# A nanobody on ribonuclease P protein component 1

## The two sequences

What are the two partners? The target is ribonuclease P protein component 1 from a Euryarchaeota archaeon, possibly one domain of a longer protein. It belongs to the enzyme that trims the leading end of precursor transfer RNAs.

Target sequence: MSDYEIYGSNYIGNTATVSRTSNPLNLGIEGKIVDETKNMFTLQTESREVKIPKRGTQFIIVLGGKEVTVSGDDIQYTVQDRMKNTGKIVKSKIKERKR

The binder is a nanobody, a single antibody domain that recognises its target mostly through three loops, CDR1, CDR2 and CDR3.

Starting binder sequence: QVQLQESGGGLVQAGGSLRLSCAASGNTSRIGEMGWYRQAPGKEREFVAGIVRENTQYADSVKGRFTISRDNAKNTVYLQMNSLKPEDTAVYYCAAILRFEADNYWGQGTQVTVSS

Folding the sequences together gives this model.
């Protein structure tokens, strides 16, 4: 799956797992993404919705049947703005890999 | 429902090592995250280490000294504690989150005492 597909996708309805976090109480929470704002995902678990900040959090998101790792720091946009800025995000990720 | 049972605690001299174990039973196929917390007398329970998939995370105070690992065949998670310090003295609790749940299941705890 290309970086353009990863960062250009609408994540709503996909499963996410918190794989690294600055707030350890969130570590390992897995749920369906039911809302996305600039700063937050809302994950639906079996019992409740949990709001998880993007900043300082690494997610494993199931996109197209595959697990992909996404840094919340890289996606601090509304859905609409992220789709508009996908090229910028991809360029930044390419630059990180070359360093 | 899962049940978690810690073992391996005890008294050890500063600089020494201990290995904690946490055996899970019950609905173990649903376990998504396992980890370790600790609580010293008069303090709040604090995160020590966790494992999600192949990813591990540690509290800053234990990085480089403690290692979490998992044996999926035995449904057991381990905490190897090296270079122990008196400030590591605490009751150590195993924790697990089942997939698509948000609340931890907890073990009974095992005492670790590090003498100077």
């Amino acid at each position: 799956m290309s970086d353009y597909e990863i960062y250009g996708s609408n994540y709503i309805g996909n499963t996410a797992t918190v794989s690294r976090t600055s707030n350890p109480l969130n570590l390992g929470i897995e749920g369906k993404i039911v809302d996305e704002t600039k700063n937050m995902f809302t994950l639906q678990t079996e019992s409740r919705e949990v709001k998880i900040p993007k900043r300082g959090t690494q997610f494993i998101i199931v996109l197209g049947g595959k697990e992909v790792t996404v840094s919340g720091d890289d996606i601090q946009y509304t859905v609409q703005d992220r789709m508009k800025n996908t090229g910028k995000i991809v360029k930044s990720k390419i630059k990180e890999r070359k360093r | 429902q899962v049940q978690l049972q810690e073992s391996g605690g005890g008294l050890v001299q500063a600089g020494g090592s201990l290995r904690l174990s946490c055996a899970a039973s019950g609905n173990t196929s649903r376990i998504g995250e396992m980890g370790w917390y600790r609580q010293a007398p008069g303090k709040e329970r604090e995160f020590v280490a966790g494992i999600v998939r192949e990813n591990t995370q540690y509290a800053d105070s234990v990085k480089g000294r403690f290692t979490i690992s998992r044996d999926n065949a035995k449904n057991t998670v381990y905490l190897q504690m090296n270079s122990l310090k008196p400030e590591d003295t605490a009751v150590y609790y195993c924790a697990a989150i089942l997939r698509f749940e948000a609340d931890n299941y907890w073990g009974q705890g095992t005492q670790v005492t590090v003498s100077s």

Residues are numbered sequentially along each chain as shown, not by an antibody scheme.

How is binding judged here? Every effect on binding described below comes from software that predicts structures; none has been measured at the bench.

## The site on the target

What does the target offer? Mostly strands, with a short helical stretch at Pro24 to Asn26 and a loop from Thr45 to Arg48. Leu27, Ile29, Val50 and Ile60 are greasy. Glu30, Glu46 and Glu67 are negative, while Arg20 and Arg48 are positive.

How does the starting binder sit on it? In the model, three binder arginines pair with target acids: Arg30 (CDR1) with Glu46, Arg53 (CDR2) with Glu67, and Arg99 (CDR3) with Glu30. The binder's Asp103 pairs with the target's Arg48. Its Phe47, from the framework, and Val52 lie against the target's Leu27, and its Phe100 covers Thr15, Glu30, Gly31 and Glu46. Each step below changes the best design so far.

## CDR2, facing the strands

I wonder if you could help me understand the effect of Asn55Tyr on how well the binder recognises the target.

Recognition is predicted to improve, and the mutation is carried forward. The binder's Asn55 only grazes the target's Ser19, Gln58 and Ile60. Tyr55 rests firmly against all three and adds a hydrogen bond to the target's Thr69. A likely reason is that a large aromatic ring with a polar hydroxyl suits this mixed patch better than a short amide.

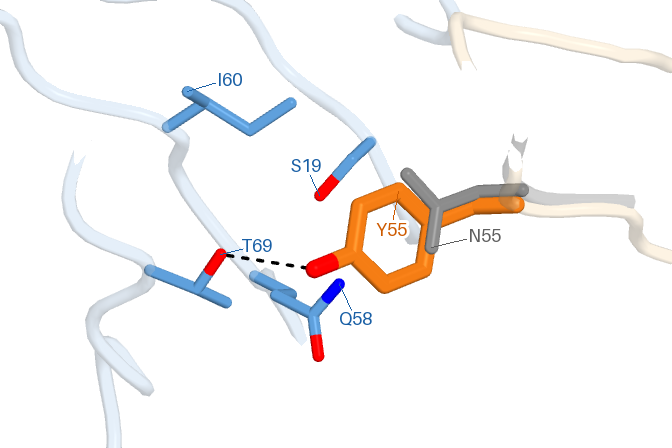
Asn55Tyr in close-up, with the old side chain in gray, the new one in orange and the target's Ser19, Gln58, Ile60 and Thr69 in blue. In every panel, a dashed line is a polar contact in that particular model; the text counts only contacts that most of the models share.

What does Arg53Ile do to the strength of the complex?

It weakens it greatly, by prediction, so the best design so far stays as it is. The binder's Arg53 lies against the target's Ile60 and forms a salt bridge with Glu67. Ile53 has only a slight touch on Ile60, although the neighbouring Val52 gains contact with the target's Gly28. The probable cause is the lost charge pairing, which a greasy side chain cannot replace.

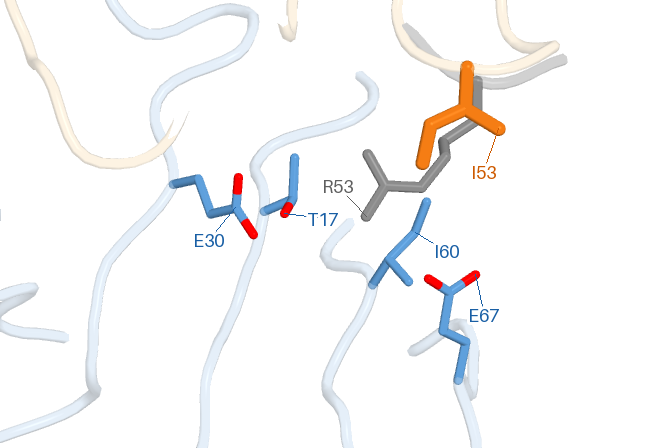
Arg53Ile in close-up, with the target's Thr17, Glu30, Ile60 and Glu67.

Is Arg53Tyr likely to strengthen binding?

No, it probably weakens it, according to the model, and it is not kept. Tyr53 still covers the target's Ile60 and reaches Thr17 as well, while the binder's Tyr37 gains a hydrogen bond to the backbone of the target's Pro24. The salt bridge to Glu67 is gone, though. An uncharged ring seems unable to make up for it, even with good packing.

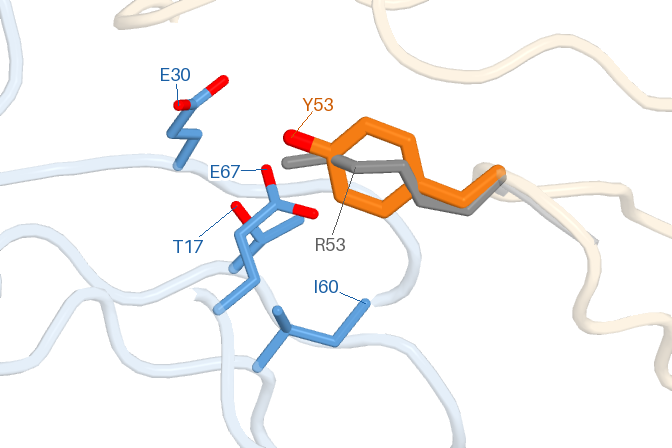
Arg53Tyr in close-up, with the target's Thr17, Glu30, Ile60 and Glu67.

I wonder if you could help me understand the effect of Tyr55Thr on how well the binder recognises the target.

Recognition is expected to suffer, so Tyr55 stays in the best design so far. The binder's Thr55 keeps its contact with the target's Ser19 but loses those with Gln58 and Ile60, along with the hydrogen bond to Thr69. Threonine is probably just too small to cover this patch.

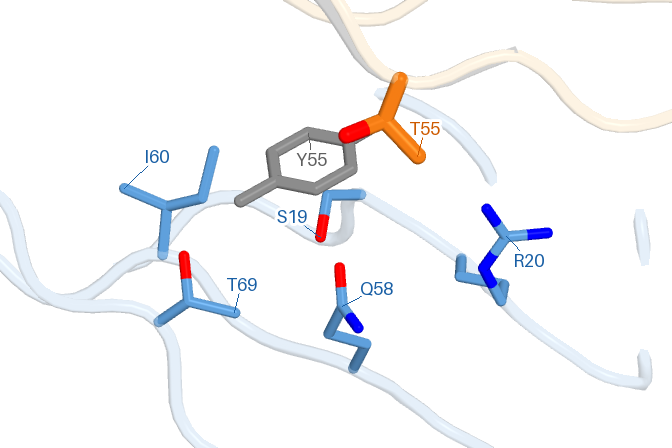
Tyr55Thr in close-up, with the target's Ser19, Arg20, Gln58, Ile60 and Thr69.

## CDR3, beside the Thr45 to Arg48 loop

What does Ala102Asp do to the strength of the complex?

Nothing notable is predicted, and the best design so far is unchanged. The binder's Ala102 sits near the target's Ile29, Thr45, Arg48 and Val50 with little real contact. Asp102 forms hydrogen bonds to Thr45 and Ser47 and a salt bridge with Arg48. Meanwhile the binder's Asp103 loses its own salt bridge with Arg48, so the new charge pairing may largely replace an old one.

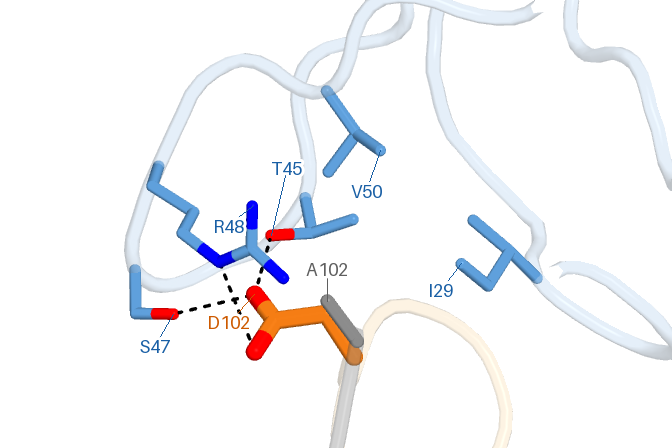
Ala102Asp in close-up, with the target's Ile29, Thr45, Ser47, Arg48 and Val50.

Is Ala102Val likely to strengthen binding?

No, it is probably neutral in the model, and it is not carried forward. The binder's Val102 is bulkier than alanine and rests against the target's Thr45 and Arg48. The contacts do not show why this extra packing brings no predicted gain.

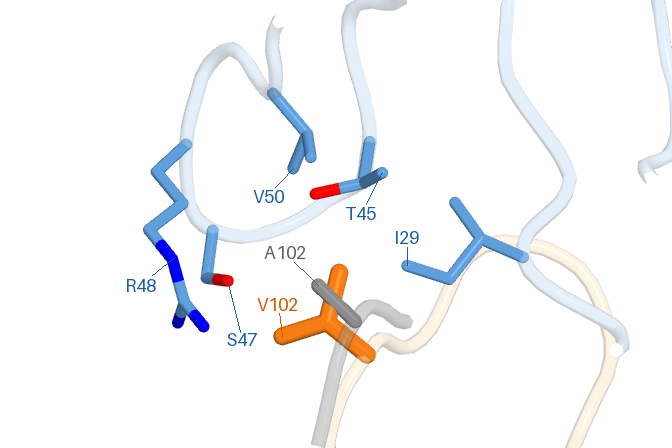
Ala102Val in close-up, with the target's Ile29, Thr45, Ser47, Arg48 and Val50.

## CDR2 again, at Arg53 and Val52

I wonder if you could help me understand the effect of Arg53Gly on how well the binder recognises the target.

Recognition is predicted to suffer badly, and Arg53 is retained. The model no longer places the binder on the target with any certainty, so there are no new contacts to read. What can be said is that glycine has no side chain, and so cannot supply Arg53's packing on the target's Ile60 or its salt bridge with Glu67.

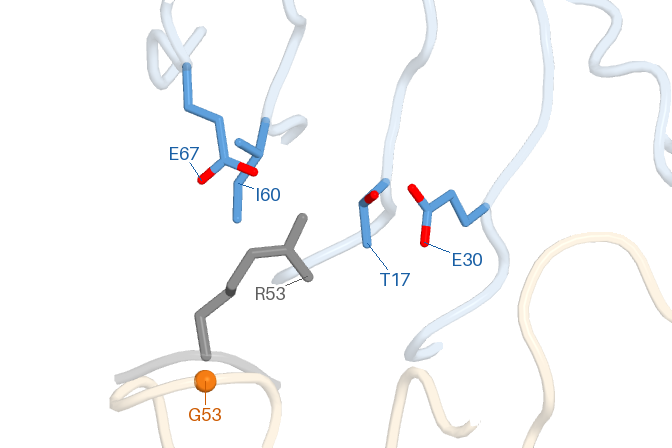
Arg53Gly laid onto the earlier design's pose, with the target's Thr17, Glu30, Ile60 and Glu67.

What does Val52Gly do to the strength of the complex?

It weakens it greatly, by prediction, and the best design so far stands. The binder's Val52 lies against the target's Ser19 and Leu27. With Gly52 the model again finds no dependable placement. Losing a greasy side chain opposite Leu27 is a plausible cause, and glycine's added flexibility in the loop may contribute.

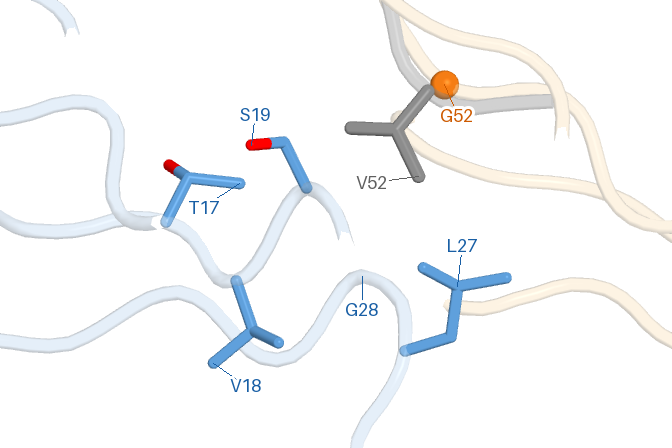
Val52Gly laid onto the earlier design's pose, with the target's Thr17, Val18, Ser19, Leu27 and Gly28.

## CDR3, from Leu25 to Glu30 of the target

Is Ile97Arg likely to strengthen binding?

Yes, likely, in the model's view, and Arg97 joins the best design so far. The binder's Ile97 has only loose contact with the target's Leu27, Gly28 and Ile29. Arg97 forms hydrogen bonds to the backbone of Leu25 and Leu27 and lies against Gly28 and Ile29. Nearby, the binder's Ala102 now settles against the target's Arg48. The gain probably reflects a long polar side chain reaching backbone groups that isoleucine cannot hydrogen-bond.

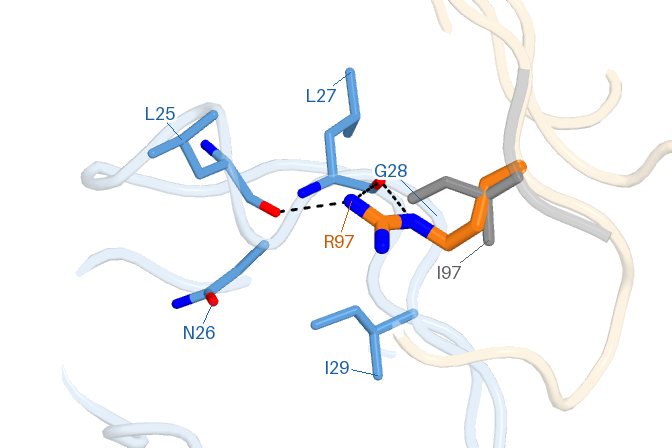
Ile97Arg in close-up, with the target's Leu25, Asn26, Leu27, Gly28 and Ile29.

I wonder if you could help me understand the effect of Arg99Thr on how well the binder recognises the target.

Recognition looks essentially the same in the prediction, so Arg99 remains for now. The binder's Arg99 both touches the target's Glu30 and forms a salt bridge with it. Thr99 keeps the touch and loses the charge pairing. This salt bridge, it seems, adds little to predicted binding.

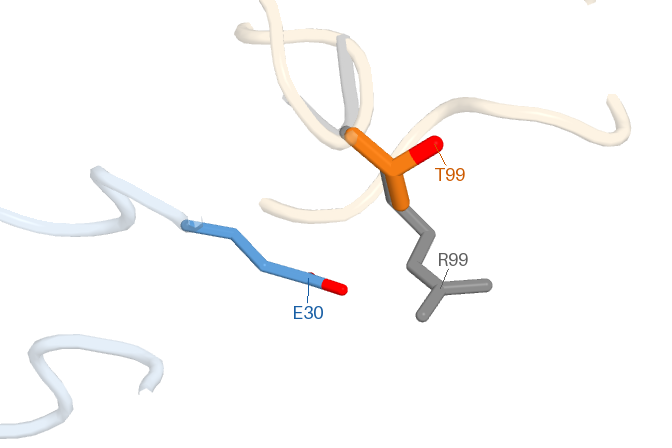
Arg99Thr in close-up, with the target's Glu30.

## CDR2, at Gln57

What does Gln57Tyr do to the strength of the complex?

It is predicted to weaken it greatly, and Gln57 is kept. The binder's Gln57 touches the target's Arg20 and hydrogen-bonds to the backbone of Thr21. Tyr57 keeps that hydrogen bond, loses Arg20, and lies against Thr21, Pro24 and Leu27. On paper that is more contact, so the contacts do not explain the drop. The larger ring may fit poorly here, but that is only a guess.

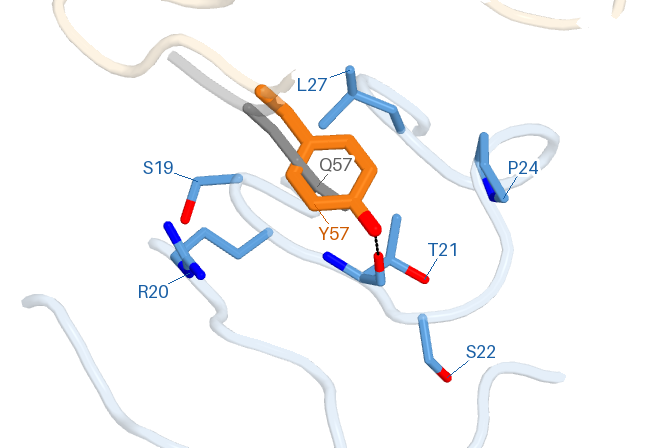
Gln57Tyr in close-up, with the target's Ser19, Arg20, Thr21, Ser22, Pro24 and Leu27.

## CDR1 and CDR3 together

Is the combination of Glu33Met, Arg99Ala and Ala102Val likely to strengthen binding?

Yes, likely, by prediction, and all three mutations are carried forward. The binder's Met33 covers the same target residues as Glu33 did, Leu27 and Gly28, but without a charge. Ala99 gives up the salt bridge with the target's Glu30, and Val102 rests against Thr45 and Arg48, as Ala102 already did. The binder's Phe100 gains a backbone-to-backbone hydrogen bond with Glu30, while Gln57 loses its contact with Arg20 and Asp103 its salt bridge with Arg48. Methionine may suit greasy Leu27 better than glutamate, but the three mutations were not separated, so none can claim the gain.

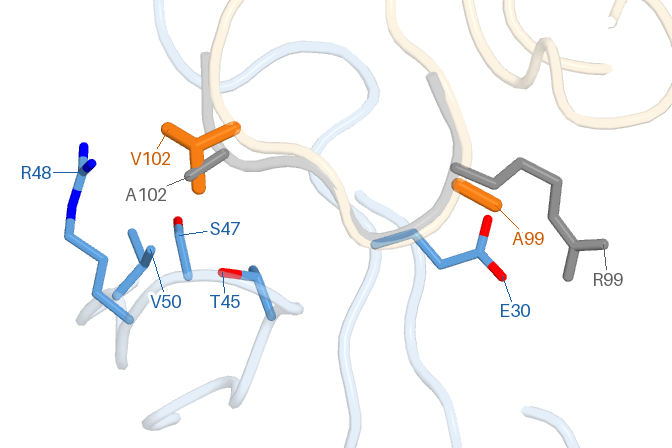
Arg99Ala and Ala102Val in close-up, with the target's Glu30, Thr45, Ser47, Arg48 and Val50.

## CDR2 and CDR3 together

I wonder if you could help me understand the effect of Thr56Trp, Arg97Val and Phe100His, made together, on how well the binder recognises the target.

Recognition is predicted to suffer, and none of the three is kept. The binder's Trp56 keeps the backbone hydrogen bond to the target's Arg20. Val97 loses both hydrogen bonds to the backbone of Leu25 and Leu27 and touches only Gly28. His100 keeps its backbone hydrogen bonds with Glu30 and Glu46 but no longer covers Thr15 or Glu30. Elsewhere the binder gains contacts: Arg53 pairs with Glu30, Tyr55 meets Arg20 and Gln57 meets Leu27. The lost hydrogen bonds at position 97 may matter, though the blame cannot be divided.

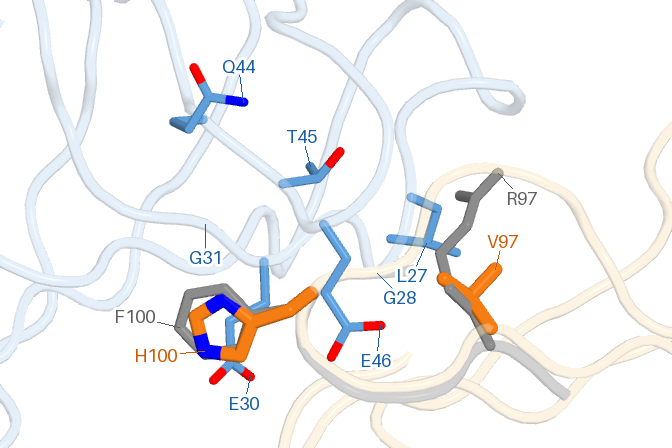
Phe100His and Arg97Val in close-up, with the target's Leu27, Gly28, Glu30, Gly31, Gln44, Thr45 and Glu46.

## CDR3, at Arg97 and Glu101

What does Arg97Lys do to the strength of the complex?

Nothing notable, by prediction, and the best design so far keeps Arg97. The binder's Lys97 still hydrogen-bonds to the backbone of the target's Leu25, though not of Leu27, and still lies against Gly28 and Ile29. Small contacts appear elsewhere, from the binder's Tyr37 to Leu25, Gln57 to Arg20 and Val102 to Val50. Lysine is also long and positively charged, which probably lets it do a similar job.

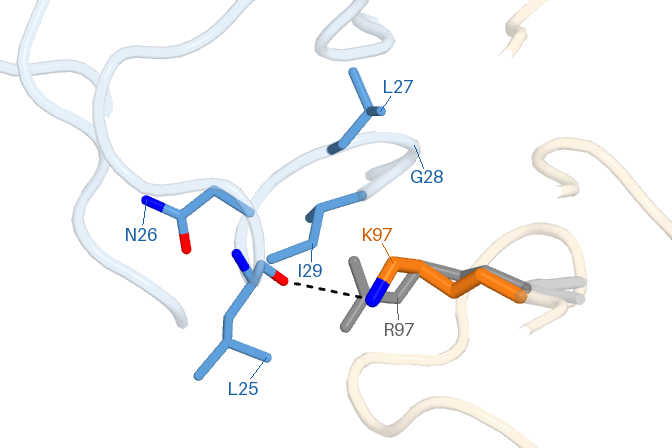
Arg97Lys in close-up, with the target's Leu25, Asn26, Leu27, Gly28 and Ile29.

Is Glu101Gln likely to strengthen binding?

No, it is probably neutral in the model, and it is not adopted. The binder's Glu101 sits near the target's Glu46, two negative charges side by side. Gln101 removes one of them and makes only slight contact with Glu46. The repulsion is probably too weak to matter much.

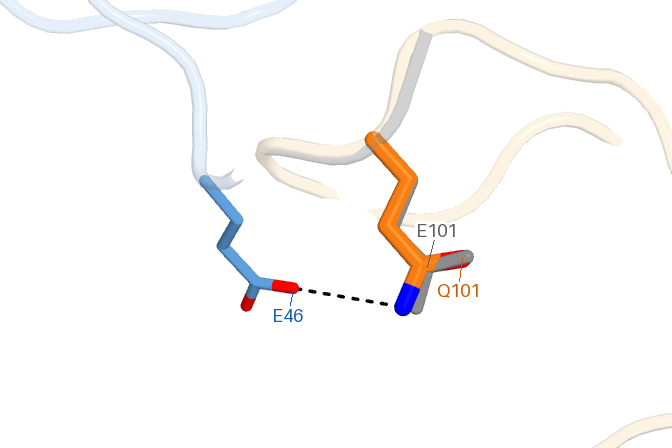
Glu101Gln in close-up, with the target's Glu46.

I wonder if you could help me understand the effect of Glu101Asp on how well the binder recognises the target.

Recognition looks essentially the same in the prediction, and Glu101 stays. The binder's Asp101 keeps the negative charge on a shorter side chain and has no lasting contact with the target. The likely reading is that this side chain contributes little either way.

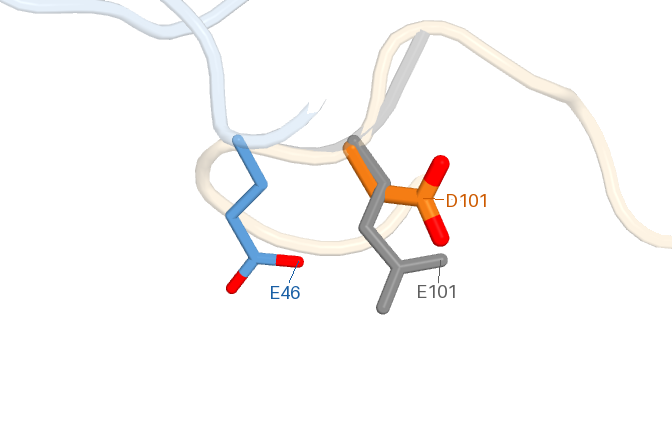
Glu101Asp in close-up, with the target's Glu46.

## The finished interface

Which design comes out best? It is the starting binder with Glu33Met, Asn55Tyr, Ile97Arg, Arg99Ala and Ala102Val, and it is predicted to bind far better than the start.

Final binder sequence: QVQLQESGGGLVQAGGSLRLSCAASGNTSRIGMMGWYRQAPGKEREFVAGIVREYTQYADSVKGRFTISRDNAKNTVYLQMNSLKPEDTAVYYCAARLAFEVDNYWGQGTQVTVSS

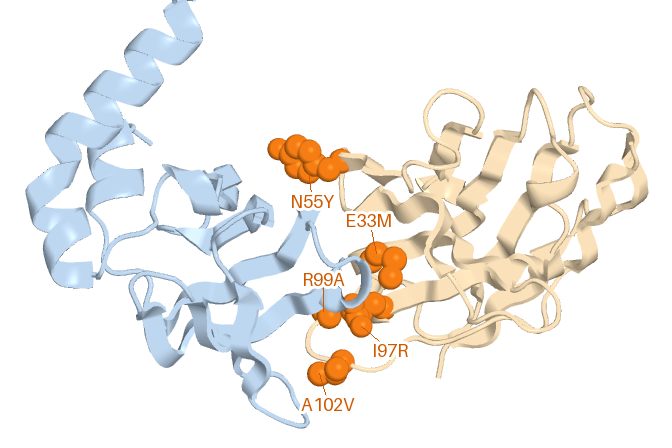
The whole final complex, with the target in pale blue, the binder in pale orange and the side chains that differ from the start as orange spheres.

## What this target wants from a binder

Which positions carry the interface? The predictions favor CDR2 most clearly. Position 53 wants a positive side chain near the target's Glu67: isoleucine, tyrosine and glycine all fall short of arginine, tyrosine less severely. Position 55 wants a large aromatic with a polar end, since tyrosine is favored over both asparagine and threonine. Position 52 needs more than glycine, and valine serves well against Leu27. Position 57 is best left as glutamine rather than tyrosine.

What does CDR3 need? At position 97, a long, positively charged side chain that can reach the target's backbone around Leu25; arginine beats isoleucine, and lysine does about as well as arginine. Positions 99, 101 and 102 look tolerant, as the single mutations there change little.

What remains open? Met33 arrived in a joint step, so its benefit is suspected, not isolated. The same doubt covers Thr56 and Phe100, which were changed only alongside Arg97.

What should be avoided? The predictions warn against giving up the charge at 53, shrinking 52 or 55, and assuming that more contact means better binding: tyrosine at 57 touches more of the target and is still predicted to do much worse.